Q: How does a binder grip a site where aromatic rings lie among acidic side chains and a lysine? The target is a YHS domain-containing protein from a Leptospiraceae bacterium, with this sequence: MRTILFTILLLSLSSAIGAREIYVKDGLGNSGYDVVSYFTDGKAIRGNPFYESKYLGVTWRFSSEANKKLFDANPEKYMPQYGGYCAWAVAEKDELYPTDPKAFAIKNGKLYLNYDEDVQSDWLEDAERFIQKADKNWKHHQ

The starting design is a 76-residue minibinder: QDDDDDDDSRRRHRRLSPAERKLRRVMRFLDYFKREIESDPEGSAEHRVHRRLYLRELRELRNDPELRRLYREFQQ

Structure prediction before any mutation:
């Protein structure tokens, strides 16, 4: 009885550890662009290979040591929604599409990325609805 | 930027129909996934995902008669 319960508990704990979907290009989160600079500078800035961190098995680059320190102290604050996949495509297709690091928006303290300028423009016209739909669909990719 | 004039100016400057905008988007996705498939390692998970998404975008083109008509016109 106790041995069977212990085995069931171990299997339950094992199955709770799932892989998190994160967009990677050339081995780098967010195509090597600094995820902190969207919040601090309001713009997309290429990361520098001298300022890197590993988080959730992904390499992230930063444009400065200061931004690396901000990320290391609270990485979930700066993580893009939907793993950095296209917010529009999660909403409208329930699929994981690539993103352009320059096609971004911050809404309610959260970072959203889109495939390109055209998709970003369409997304911005109805962002709240796309976010609500994408938040629901994102559960399918967790 | 004037509120009413900006909206009206945007319409005149952007004369694409919703179907034309959708066609351009589908073609950009097809082009992107085709390039990724060509560079993906054979048998990789990336290759299988990119092929699936390529075929999904191709199906959107084939299943929409207005997109098919616009696509044929675009090829001329």

A: It has to cover the rings while pairing the charges around them. The binder's second helix lies against target W88, Y97 and Y115, and its third meets target K93 and E95. Nothing here has been made or assayed, so every structure and outcome is a prediction.

Q: What happens when the binder takes R to T at position 14, R to M at 25 and E to Y at 57?

A: Predicted affinity falls sharply, and no reliable pose emerges. Binder R14 has no steady contact, but R25 pairs with target D122, and binder E57 with target K93. Neutral replacements cannot keep those salt bridges, a plausible cause.

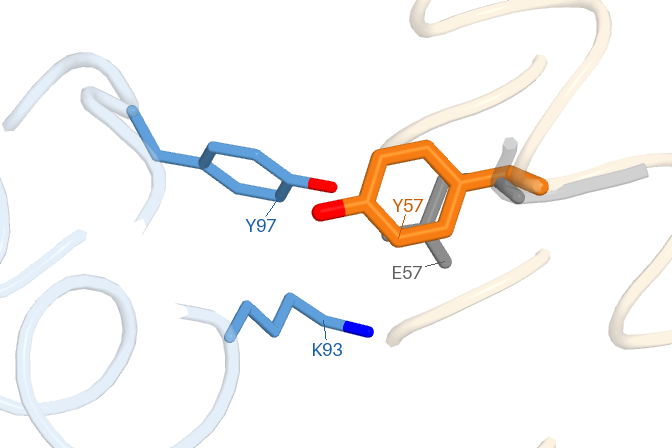
E to Y at position 57 is overlaid on the earlier pose, with the old side chain gray, the new one orange, and target K93 and Y97 blue. Dashes in these pictures mark polar contacts in a single prediction; the discussion ignores those that don't recur across predictions.

Q: What about R to W at position 25, F to N at 33 and R to H at 52?

A: Predicted binding is far weaker. Originally, binder F33 rests on target Y97 and P98, while the arginines pair with target D122 and E95. The candidate's placement is uncertain, but it probably sacrifices both packing and charge pairing.

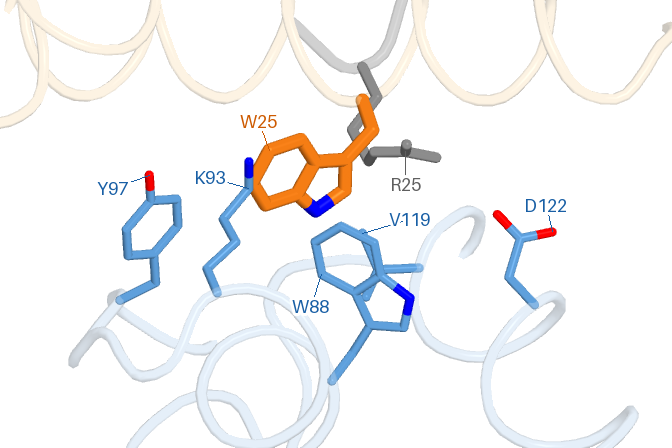
R to W at position 25 is overlaid near target W88, V119 and D122.

Q: And R to Y at position 52, E to A at 57 and E to Y at 60, all in the third helix?

A: These are predicted to destabilize the complex severely, leaving no dependable pose. They remove a salt-bridge partner of target E95 and both acidic partners of target K93, and tyrosines apparently cannot compensate.

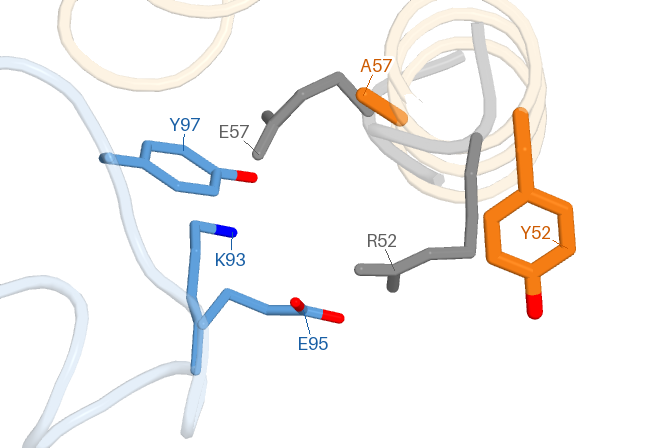
E to A at position 57 and R to Y at 52 are overlaid beside target K93, E95 and Y97.

Q: How do R to N at position 14, F to Y at 29 and R to H at 52 fare?

A: Predicted affinity is much lower, and the binding geometry is unresolved. Binder F29 nestles among target W88, K93, Y97 and Y115, where an added hydroxyl may fit poorly. Losing binder R52 could also explain the result.

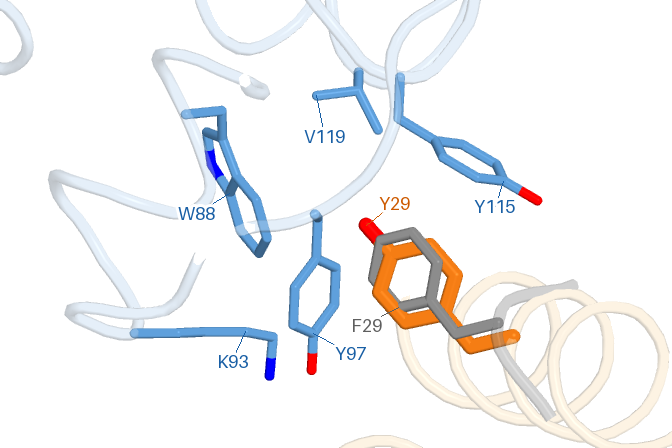
F to Y at position 29 is overlaid among target W88, K93, Y97 and Y115.

Q: What does D to S at position 6 do alone?

A: It is predicted to be tolerated, with essentially no change. Neither side chain steadily reaches the target from this first-helix position. The starting sequence remains the working design.

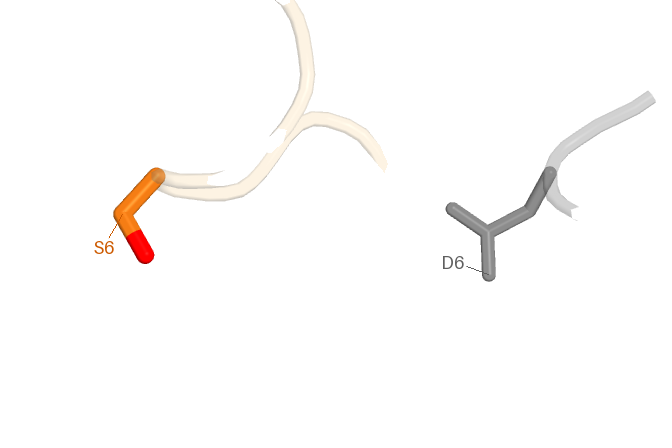
D to S at position 6 appears with the old binder superposed on the new pose and no target residue nearby.

Q: Suppose a candidate has R to Y at position 14, F to L at 29 and Y to V at 32?

A: The combination is predicted to be very damaging, with no trustworthy pose. Binder Y32 covers target P98 and Y115, alongside binder F29. Smaller aliphatic groups probably cover this surface less well than the two rings.

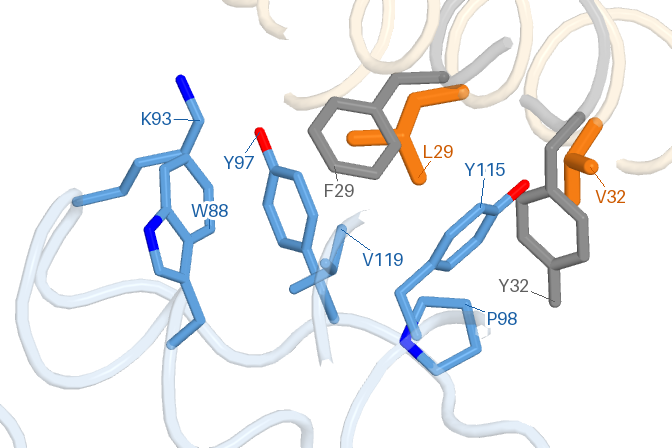
F to L at position 29 and Y to V at 32 are overlaid near target W88, Y97, P98 and Y115.

Q: What about just L to A at position 53?

A: Predicted affinity falls steeply. This third-helix leucine touches target E95 and Y97, whereas alanine reaches only Y97. The extra carbons seem to fill a space that matters.

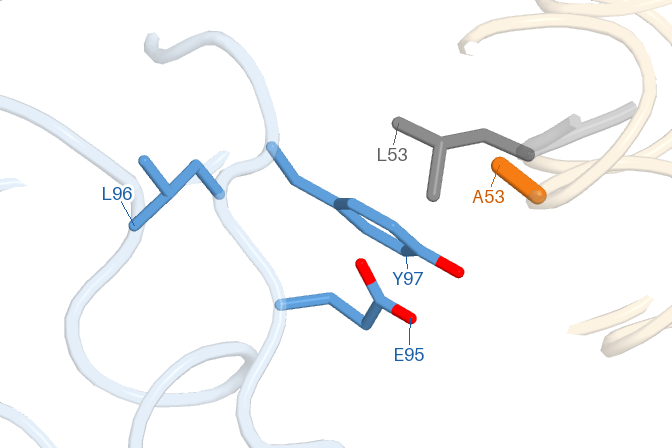
L to A at position 53 is shown with target E95, L96 and Y97.

Q: And F to M at position 29?

A: Predicted binding is much weaker, and the binder cannot be placed reliably. Methionine is hydrophobic but flexible, so the pocket lined by target W88, Y97 and Y115 probably prefers a flat, rigid ring.

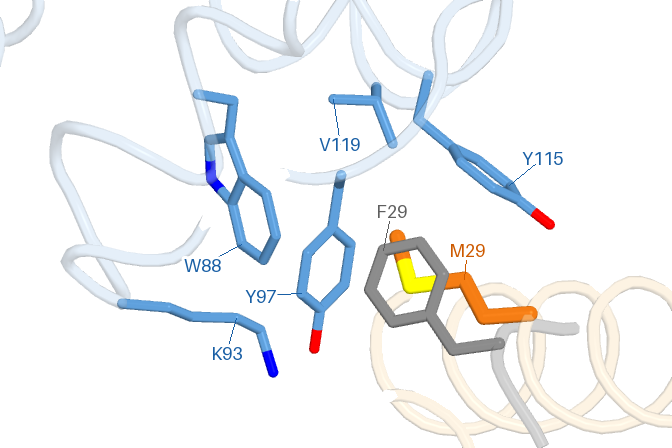
F to M at position 29 sits among target W88, K93, Y97 and Y115.

Q: What follows from R to W at position 52, L to K at 53 and E to A at 57?

A: They are predicted to destabilize the complex greatly. The original residues hold target K93, E95 and Y97, including a hydrogen bond from binder E57 to target Y97. With three mutations and no clear pose, the blame cannot be divided.

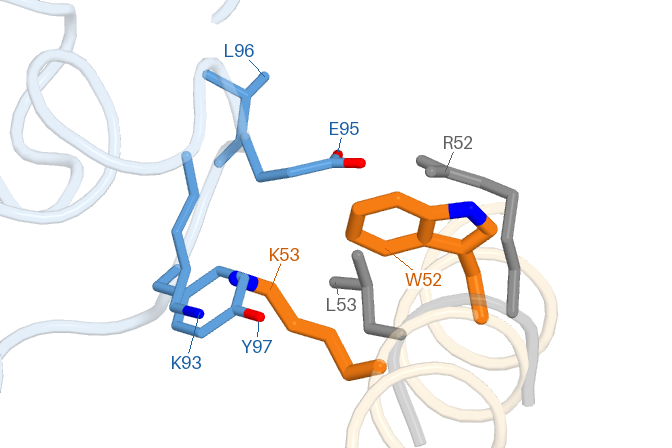
L to K at position 53 and R to W at 52 are overlaid by target K93, E95 and Y97.

Q: How about R to A at position 25, F to V at 33 and R to K at 56?

A: Predicted affinity is far lower, with the pose in doubt. Binder R25 also lies against target W88 and V119, while binder R56 pairs with target E95 and hydrogen-bonds to the backbone of target K93. Lysine keeps the charge, but all three smaller side chains may give up contacts.

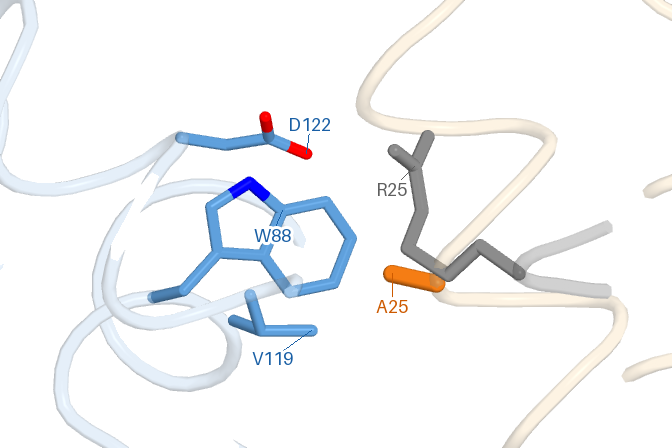
R to A at position 25 is shown with target W88, V119 and D122.

Q: What does R to N at position 52 do by itself?

A: It is predicted to be highly damaging. Asparagine loses the salt bridge to target E95 and finds no steady partner. Binder R56 also loses its hydrogen bond and packing with target K93, suggesting that binder R52 helps seat this stretch of helix.

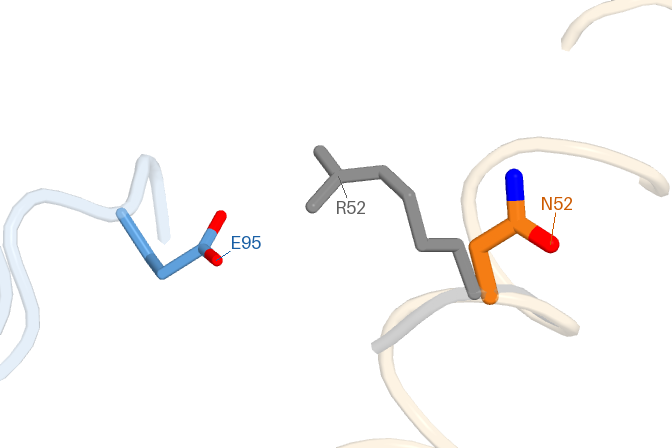
R to N at position 52 appears beside target E95.

Q: And E to D at position 60?

A: Predicted affinity is about the same. Aspartate is shorter but still forms the salt bridge with target K93. The working design keeps E60.

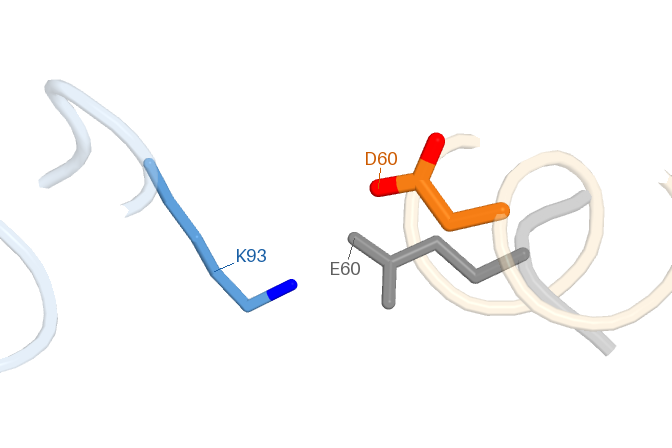
E to D at position 60 appears beside target K93.

Q: What of F to H at position 29, R to E at 52 and L to G at 53?

A: Predicted binding is far weaker, and no convincing pose remains. Plausibly, histidine is too polar for the aromatic pocket, glutamate repels target E95, and glycine leaves a gap over target Y97.

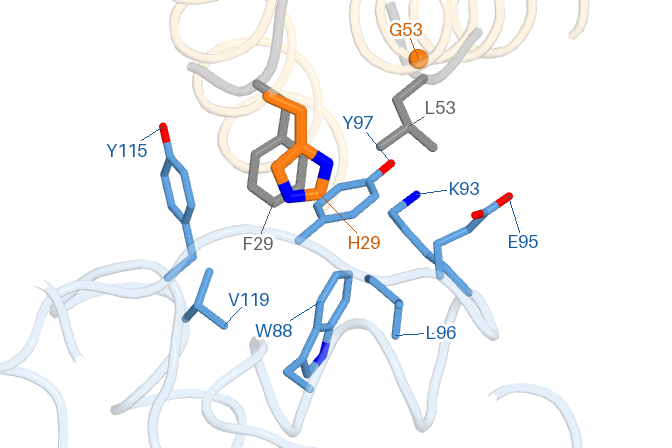
F to H at position 29 and L to G at 53 are overlaid near target W88, E95, Y97 and Y115.

Q: How does a candidate with R to M at position 25, F to Y at 33 and L to N at 53 compare?

A: Its predicted affinity is much lower, and its placement is unsure. Methionine cannot form the salt bridge to target D122, and two hydrophobic partners of target Y97 become more polar. Any of these could contribute.

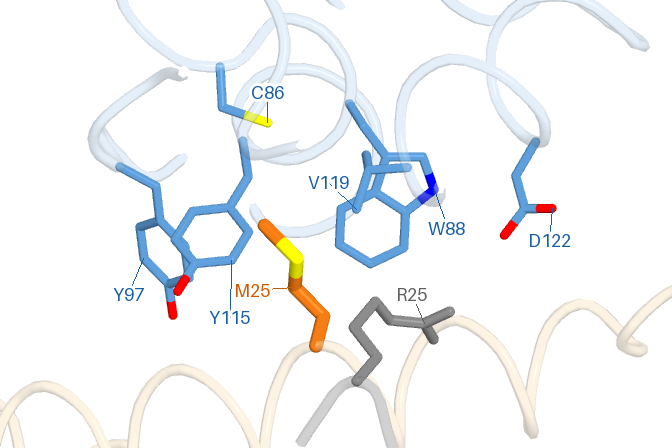
R to M at position 25 is shown with target W88, Y115, V119 and D122.

Q: What about E to S at position 60?

A: Predicted affinity falls. Serine makes no lasting contact, so the bridge to target K93 is gone. Since aspartate is tolerated, charge appears to matter more here than length.

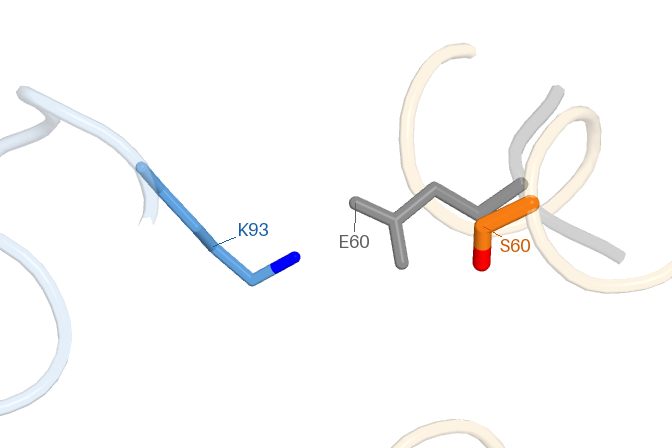
E to S at position 60 is drawn with target K93.

Q: And L to F at position 53?

A: This is predicted to destabilize the complex strongly. Phenylalanine still touches target E95 and Y97, but binder F29 loses contact with target K93. The larger ring may disturb the fit, though the contacts hardly explain so large a drop.

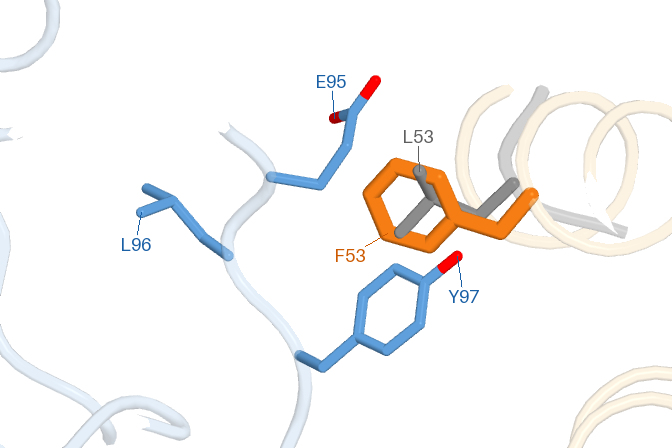
L to F at position 53 lies beside target E95, L96 and Y97.

Q: What happens with S to R at position 9, R to Q at 14 and E to A at 46?

A: Predicted affinity rises, and all three mutations enter the working design. None of the old residues has a steady target contact. Now binder R9 forms a salt bridge with target D118, binder Q14 grazes target S121, and binder A46 remains unengaged.

Binder H13 also settles against target D118 and hydrogen-bonds to its backbone, although binder D6 comes near the like charge of target E117. Recruiting the first helix probably explains the gain, but no single mutation can be credited.

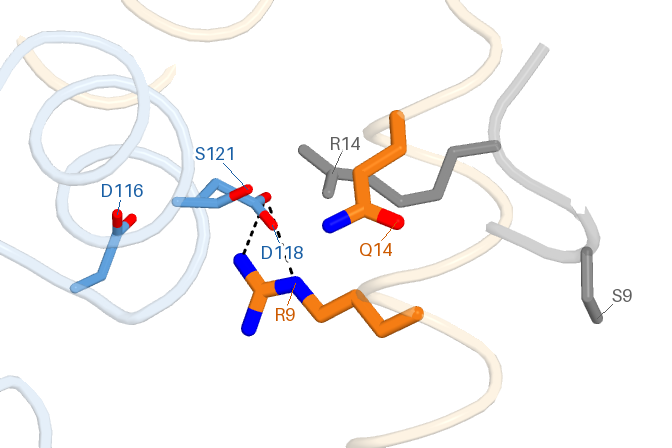
S to R at position 9 and R to Q at 14 appear near target D116, D118 and S121, with the old binder superposed on the new pose.

Q: On that background, what does R to S at position 28 do?

A: Predicted binding is stronger, and the mutation is kept. This second-helix position gives up salt bridges to target D116 and D118 and gains hydrogen bonds to target Y115, one involving backbone. Short, well-aligned hydrogen bonds may be worth more here than ion pairs from a long, flexible side chain.

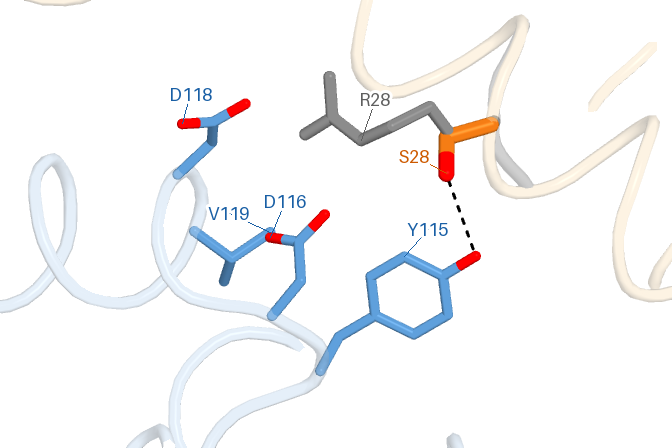
R to S at position 28 is shown with target Y115, D116, D118 and V119.

Q: Which design is best overall?

A: It carries S to R at position 9, R to Q at 14, R to S at 28 and E to A at 46. Its interface is modelled with confidence, and its predicted affinity is far higher than the starting design's: QDDDDDDDRRRRHQRLSPAERKLRRVMSFLDYFKREIESDPEGSAAHRVHRRLYLRELRELRNDPELRRLYREFQQ

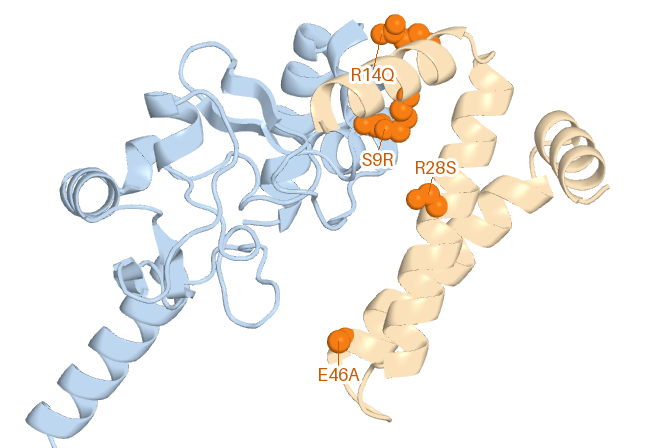
The whole final complex shows the target in pale blue and the binder in pale orange, with mutated side chains as orange spheres.

Q: So what does this target want from a binder?

A: The predictions favor a closely fitted hydrophobic center, with binder F29 among the target's rings and binder L53 against target E95 and Y97. Binder R25, Y32 and F33 extend that packing, though their individual worth is not isolated.

Around the center, they favor complementary charges: binder R52 and R56 for target E95, and binder E57 plus either acid at 60 for target K93. The target's acidic helix, from E117 to E125, is met by binder R9, H13, R21 and R25. At binder position 28, however, a serine bonded to target Y115 is preferred over arginine.

They argue against methionine at binder position 29, shrinking or enlarging the leucine at 53, and removing the charge at 52 or 60.